The target is a DUF4314 domain-containing protein from a Deltaproteobacteria bacterium.

Target sequence: MTIDTTKRGLRCRAKKTLRAHEATIEADTQGTVVHEVDNLDRRMILVKWDNDASLYVFPEEIEIVGDE

Starting nanobody, numbered sequentially along the chain: QVQLVETGGGLVQAGGSLRLSCAASGNLEFLLLVGWFRQAPGKQRELVAAIDSDSDPRYADSVKGRFTISRDNTKGSVYLQMNSLKPEDTAVYYCAAVTRRVFDENKPYWGRGTQVTVSS

Backbone model:
Amino acid sequence: MTIDTTKRGLRCRAKKTLRAHEATIEADTQGTVVHEVDNLDRRMILVKWDNDASLYVFPEEIEIVGDE
Amino acid sequence: QVQLVETGGGLVQAGGSLRLSCAASGNLEFLLLVGWFRQAPGKQRELVAAIDSDSDPRYADSVKGRFTISRDNTKGSVYLQMNSLKPEDTAVYYCAAVTRRVFDENKPYWGRGTQVTVSS
Repeated sequence: MTIDTTKRGLRCRAKKTLRAHEATIEADTQGTVVHEVDNLDRRMILVKWDNDASLYVFPEEIEIVGDE
Repeated sequence: QVQLVETGGGLVQAGGSLRLSCAASGNLEFLLLVGWFRQAPGKQRELVAAIDSDSDPRYADSVKGRFTISRDNTKGSVYLQMNSLKPEDTAVYYCAAVTRRVFDENKPYWGRGTQVTVSS
């Protein structure tokens, strides 16, 4: 497993509700990108969410909180 | 901890069909991605098909149009329907899954594999 920290620290927002065994992250919750990995031939992003635990997500499940 | 058990492998003639099943010991709805990988002797393990939590499938180019992945959330199972089988599909087929959890070291869970042999 190769960890990619190139985007560490970027702010992001959940585009939809994300469900895990121990936690649910509601749509529009913000978080901070921790790292990215490729797993089972698919890119995954670890996000530390502002109001809950860290979860892996797909890139299409979040948007980077960009400035104009 | 998630355990994955594959069934449905066997010997089949070229042009034939098999259906593989992967039963998960945990709740399937918490599996972020579930898929089938295969490995023939002397070759690298390769993706065959995967299905995510939104039931969106993905396929390797070599199997598109011949294989169909599906999931049954009621039974906690993922299926691979393999049609028009060719000798080059001969391999051990593994079910694999990932969750959203950091805590499991972010490594996929793998089944033990089931042999598929396609004779000419």

All structures and binding effects described here come from computation, and none was measured in an experiment.

## Variant 1: Leu32Met

Checked in silico, Leu32Met looked like an upgrade on the starting design. In the binder's CDR1 loop, Leu32 had rested against the target's Met44 and Phe58. Methionine kept those contacts and also reached Tyr56 and Val57, so its longer, flexible side chain probably fitted this hydrophobic patch more fully. This variant became the current lead.

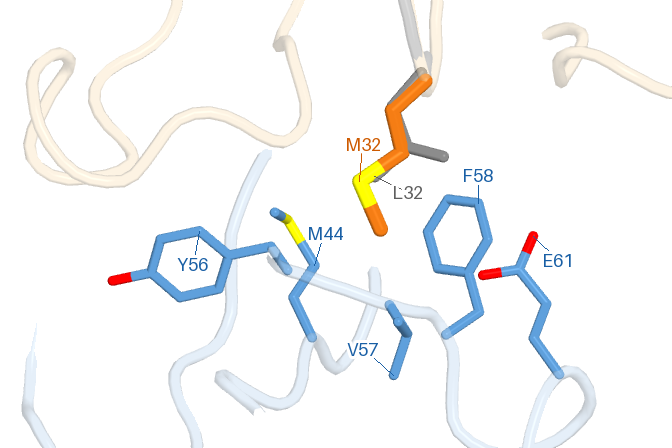
Leu32Met beside target Met44, Tyr56, Val57 and Phe58, with the old side chain in gray, the new one in orange and target residues in blue. In every panel, a dashed line is a polar contact in that particular model; the text counts only contacts that most of the models share.

## Variant 2: Ser53Asp

With Ser53Asp applied, the model indicated that binding should strengthen. Ser53, in CDR2, had only grazed the target's Lys16, and the aspartate sat near the target's Glu61, a like-charge pairing that does not explain the gain. The benefit may have been indirect, since binder Asp52 now touched target Phe58 and binder Asn106 gained a hydrogen bond to target Asn39. The substitution joined the current lead.

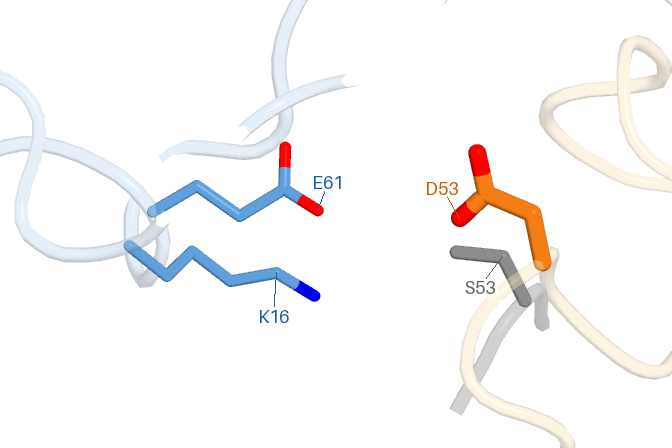
Ser53Asp with target Lys16 and Glu61.

## Variant 3: Leu33His

All told, the Leu33His variant was predicted to bind far more weakly than the current lead. Leu33, in CDR1, had nestled against the target's Leu40, Arg42 and Phe58. Histidine kept these neighbors and added a hydrogen bond to the Leu40 backbone, while binder Asn106 lost its new bond to target Asn39. A polar ring may be costly to bury in this largely greasy spot, even with a bonding partner. Leucine stayed.

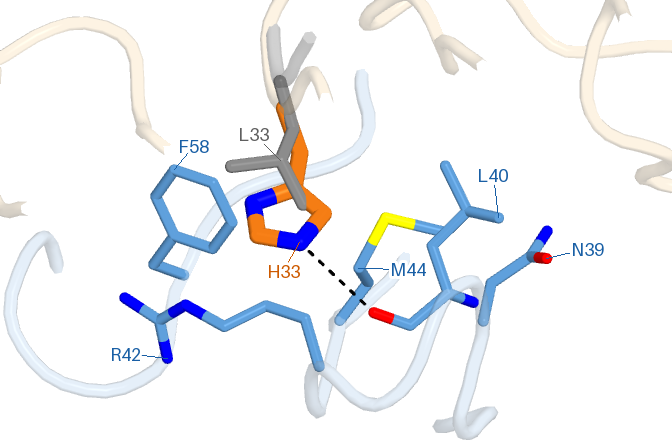
Leu33His among target Asn39, Leu40, Arg42, Met44 and Phe58.

## Variant 4: Ala96Val + Arg100Val + Val102Gln

For Ala96Val + Arg100Val + Val102Gln, all in CDR3, predicted binding went sharply downward. The model could not place this binder reliably, leaving no new contacts to interpret. In the current lead, Ala96 touched target Leu40, Val102 touched Leu46 and Ser54, and Arg100 formed hydrogen bonds with the Tyr56 backbone and a salt bridge with Glu61. Valine cannot make that bridge, but any of the substitutions could have contributed. None was kept.

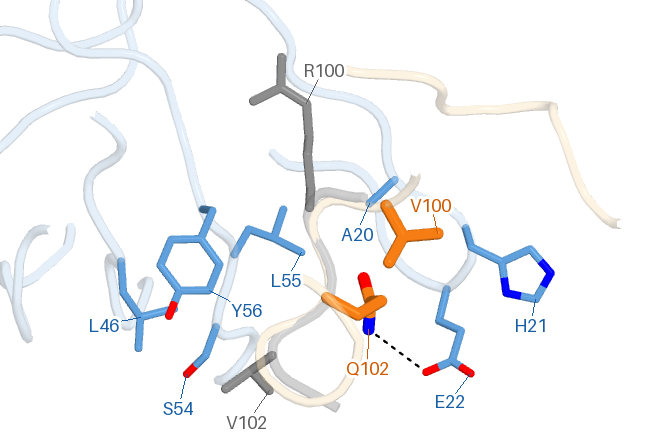
Arg100Val and Val102Gln near target Leu46, Ser54, Leu55 and Tyr56.

## Variant 5: Val102Pro

Val102Pro, within the binder's CDR3, had a neutral influence on predicted binding. Proline lay against the target's Leu46 and Ser54 just as valine had, suggesting that either compact, nonpolar side chain could serve here. The current lead was unchanged.

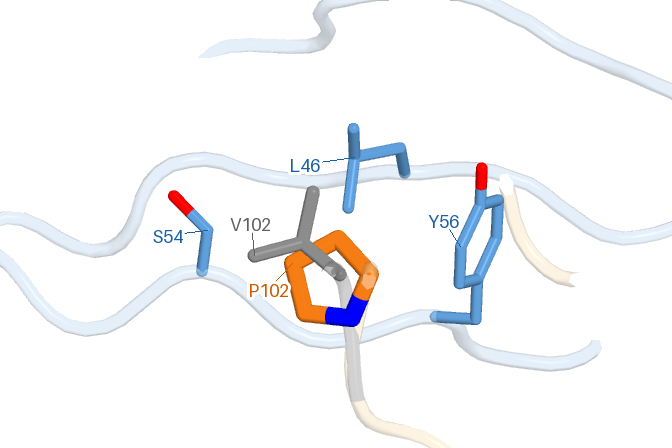
Val102Pro beside target Leu46, Ser54 and Tyr56.

## Variant 6: Phe30Trp + Arg100Met + Pro108Met

With Phe30Trp + Arg100Met + Pro108Met applied, computed binding was greatly reduced, and no trustworthy bound arrangement emerged. Before the changes, Phe30 in CDR1 had leaned on target Ala20 and His21, and Pro108 in CDR3 on Leu40. As in variant 4, the charge that paired binder Arg100 with target Glu61 was gone. That makes arginine's loss a reasonable suspect, though it was never tested alone. The set was dropped.

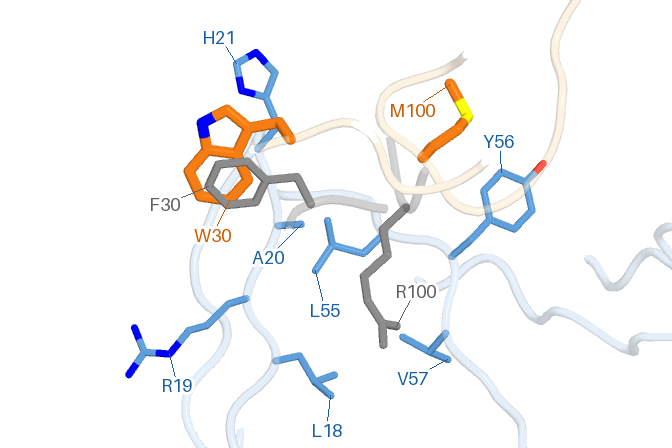
Arg100Met and Phe30Trp near target Ala20, His21, Leu55 and Tyr56.

## Variant 7: Asp54Tyr

Checked computationally, Asp54Tyr looked like a wash. Asp54, in CDR2, had formed a salt bridge with the target's Lys16. Tyrosine gave that up, settled against Phe58 and Glu61, and hydrogen-bonded to the glutamate. The exchange seems to have been roughly even, and the current lead stood.

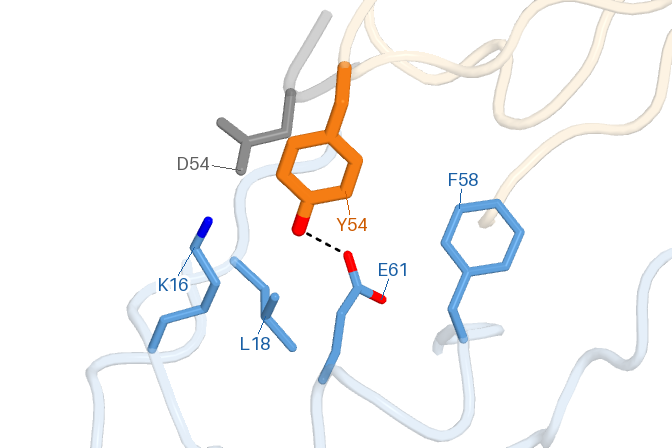
Asp54Tyr with target Lys16, Leu18, Phe58 and Glu61.

## Variant 8: Phe30Thr + Leu33Glu + Val98Asp

When Phe30Thr + Leu33Glu + Val98Asp was applied, binding was expected to weaken greatly. The binder adopted a different pose. Thr30 still met target His21, but Glu33 merely brushed Arg42, and Asp98 in CDR3 made no lasting contact where valine had covered Leu40 and Met44. Placing negative charges against a hydrophobic surface was a plausible cause, although the individual effects could not be separated. Nothing was carried forward.

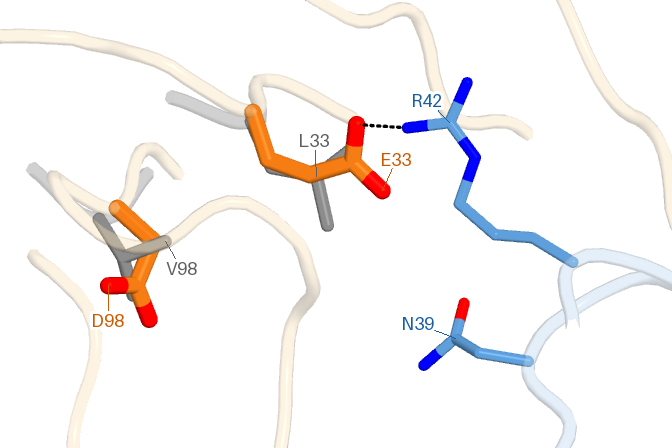
Leu33Glu and Val98Asp with target Asn39 and Arg42, the old binder laid onto the new pose.

## Variant 9: Val34Met

Overall, the Val34Met variant bound much more weakly in the model. Val34, in CDR1, had no persistent contact with the target, and methionine only skimmed its Leu40. Elsewhere, binder Val98, Arg100 and Asn106 lost contacts with target Leu40, Leu55 and Asn39, respectively, though others formed. Methionine's length may have unsettled the neighboring loops. Valine was retained.

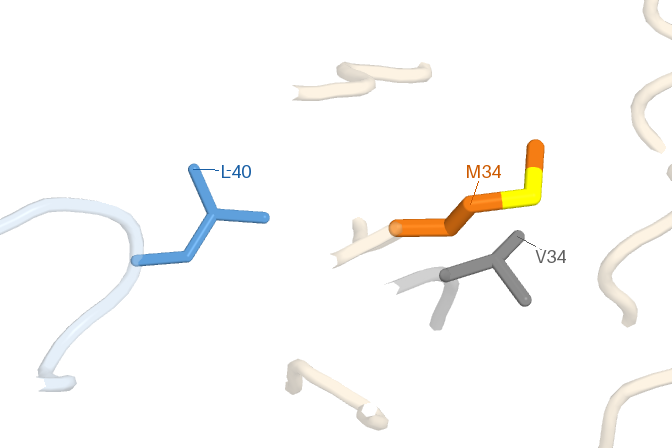
Val34Met near target Leu40.

## Variant 10: Phe30Asp + Asp54Tyr + Val102Pro

For Phe30Asp + Asp54Tyr + Val102Pro, the predicted direction of binding was upward. Asp30 gave up phenylalanine's contact with target Ala20 but stayed against His21 and hydrogen-bonded to its backbone. Tyr54 replaced the salt bridge to target Lys16 with hydrogen bonds to Lys16 and Glu61, while also lying against Phe58. Pro102 added target Tyr56 to the Leu46 and Ser54 contacts that valine had made.

Asp54Tyr and Val102Pro had each been neutral alone, but Phe30Asp was never tried by itself, so the gain could have come from that substitution or from the combination. All three entered the current lead.

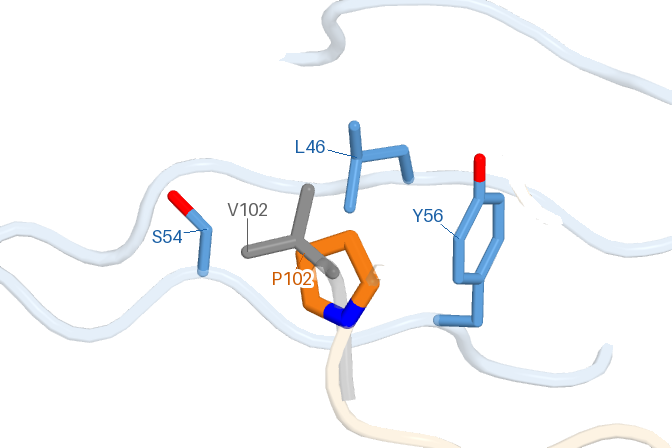
Val102Pro with target Leu46, Ser54 and Tyr56.

## Variant 11: Val34Leu

Val34Leu, in CDR1, neither favored nor disfavored modelled binding. Both residues made only glancing contact with the target's Leu40. Given the methionine result, this position may accept a slightly larger branched side chain more readily than a long one, though the two were tested on different leads. Valine remained.

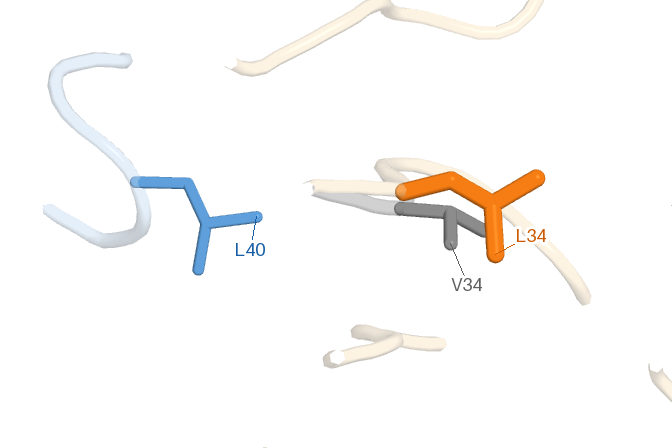
Val34Leu near target Leu40.

## Variant 12: Thr99Pro

With Thr99Pro applied, predicted binding was maintained. Like threonine, proline at this CDR3 position scarcely reached the target's Met44 and Tyr56. Binder Phe103 gained contacts with those residues, while binder Asn27 and Glu29 lost contacts with target His21 and Ala20. These shifts may have cancelled out, and the substitution was not adopted.

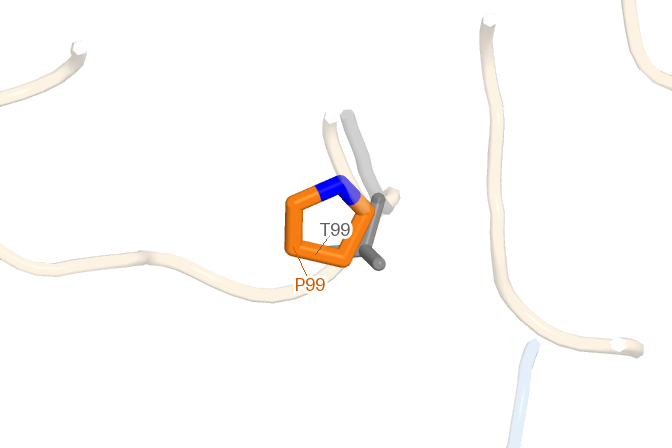
Thr99Pro, with no target residue close enough to be drawn.

## Variant 13: Lys107Tyr

Checked in silico, Lys107Tyr looked like a downgrade. Lys107, in CDR3, had hardly touched the target's Met1, whereas tyrosine sat against its Tyr56. Meanwhile, the binder's framework residue Leu47 lost contact with target Leu40. These changes do not clearly explain the decline, but an added aromatic contact was no guarantee of improvement. Lysine stayed.

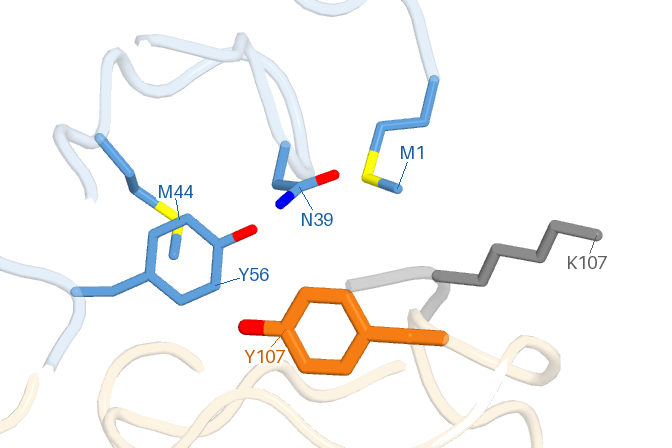
Lys107Tyr with target Met1, Asn39, Met44 and Tyr56.

## Variant 14: Pro108Leu

When Pro108Leu was applied, binding was expected to persist essentially unchanged. Leucine turned this CDR3 position's faint contact with target Asn39 and Leu40 into closer packing. Binder Asn106, however, came away from target Tyr56, which may have offset the benefit. The current lead kept proline.

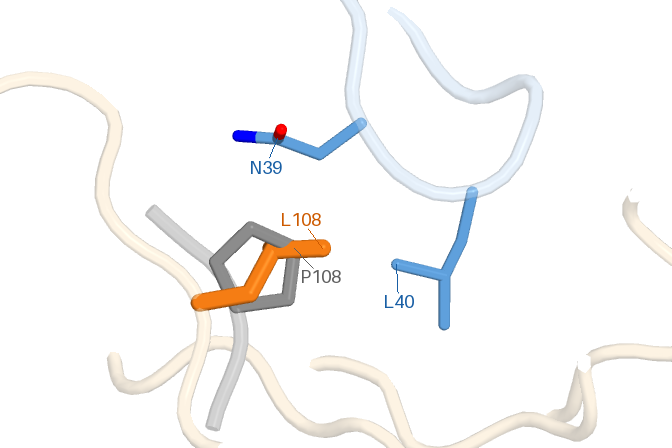
Pro108Leu beside target Asn39 and Leu40.

## Variant 15: Gly35Arg

All told, the Gly35Arg variant was computed to bind far more weakly. Gly35, at the end of CDR1, had been just within reach of the target's Leu40. Arginine pressed against target Asn39 and hydrogen-bonded to it, but binder Leu33 lost contact with Leu40, and binder Leu47 with Asp41. The bulky, charged side chain probably crowded the space that received this target loop. Glycine was kept.

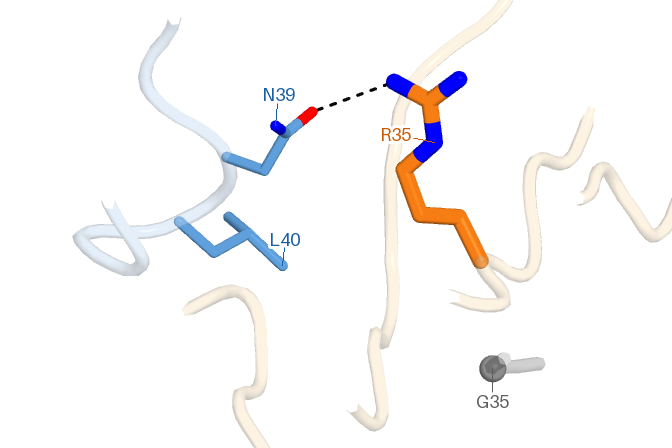
Gly35Arg beside target Asn39 and Leu40.

## Variant 16: Arg101Lys

For Arg101Lys, predicted binding moved in neither direction. Arg101, in CDR3, had lain along the target's Ala20, His21 and Leu55 and hydrogen-bonded to the His21 backbone. Lysine preserved all of this except the Ala20 contact, so either long, basic side chain seemed adequate. The current lead was left as it was.

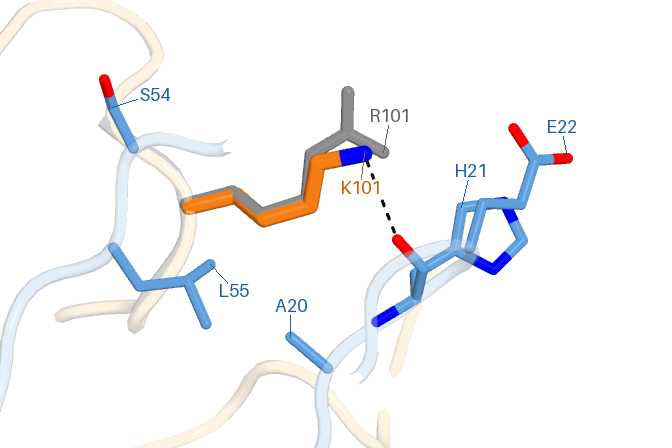
Arg101Lys with target Ala20, His21, Glu22, Ser54 and Leu55.

## What this target wants from a binder

The best design overall was variant 10, carrying Phe30Asp + Leu32Met + Ser53Asp + Asp54Tyr + Val102Pro. It was predicted to bind far better than the starting nanobody, with a confidently modelled interface.

Final sequence: QVQLVETGGGLVQAGGSLRLSCAASGNLEDLMLVGWFRQAPGKQRELVAAIDDYSDPRYADSVKGRFTISRDNTKGSVYLQMNSLKPEDTAVYYCAAVTRRPFDENKPYWGRGTQVTVSS

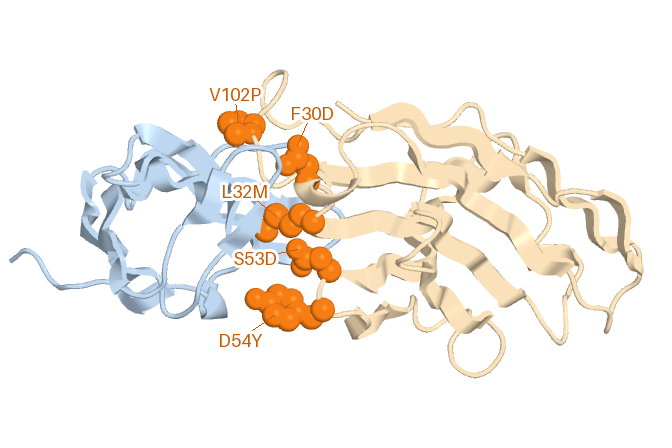
The final complex, with the target in pale blue, the binder in pale orange and side chains that differ from the start as orange spheres.

The predictions favor nonpolar cover for the target's Leu40, Met44 and Phe58. Binder Met32 and Leu33 supplied much of it, helped by Val98 and the framework's Phe37 and Leu47. At binder position 102, either valine or proline suited target Leu46 and Ser54.

Around that center, the favored design used polar partners. Binder Arg100 paired with target Glu61 and the Tyr56 backbone, Asp52 with Arg42, and Tyr54 with Lys16 and Glu61. Binder Asp30 and Arg101 bonded to the target's His21 backbone, with lysine an acceptable alternative at 101. Aspartate was also preferred to serine at binder position 53, for reasons that remained unclear.

The predictions argue against histidine at binder position 33, methionine at 34, arginine at 35 and tyrosine at 107. Replacing Arg100 or putting acidic residues at 33 and 98 also looked risky, though that evidence came only from combined substitutions. Above all, a new hydrogen bond appeared to be poor compensation for disturbing the nonpolar fit around the target's Leu40.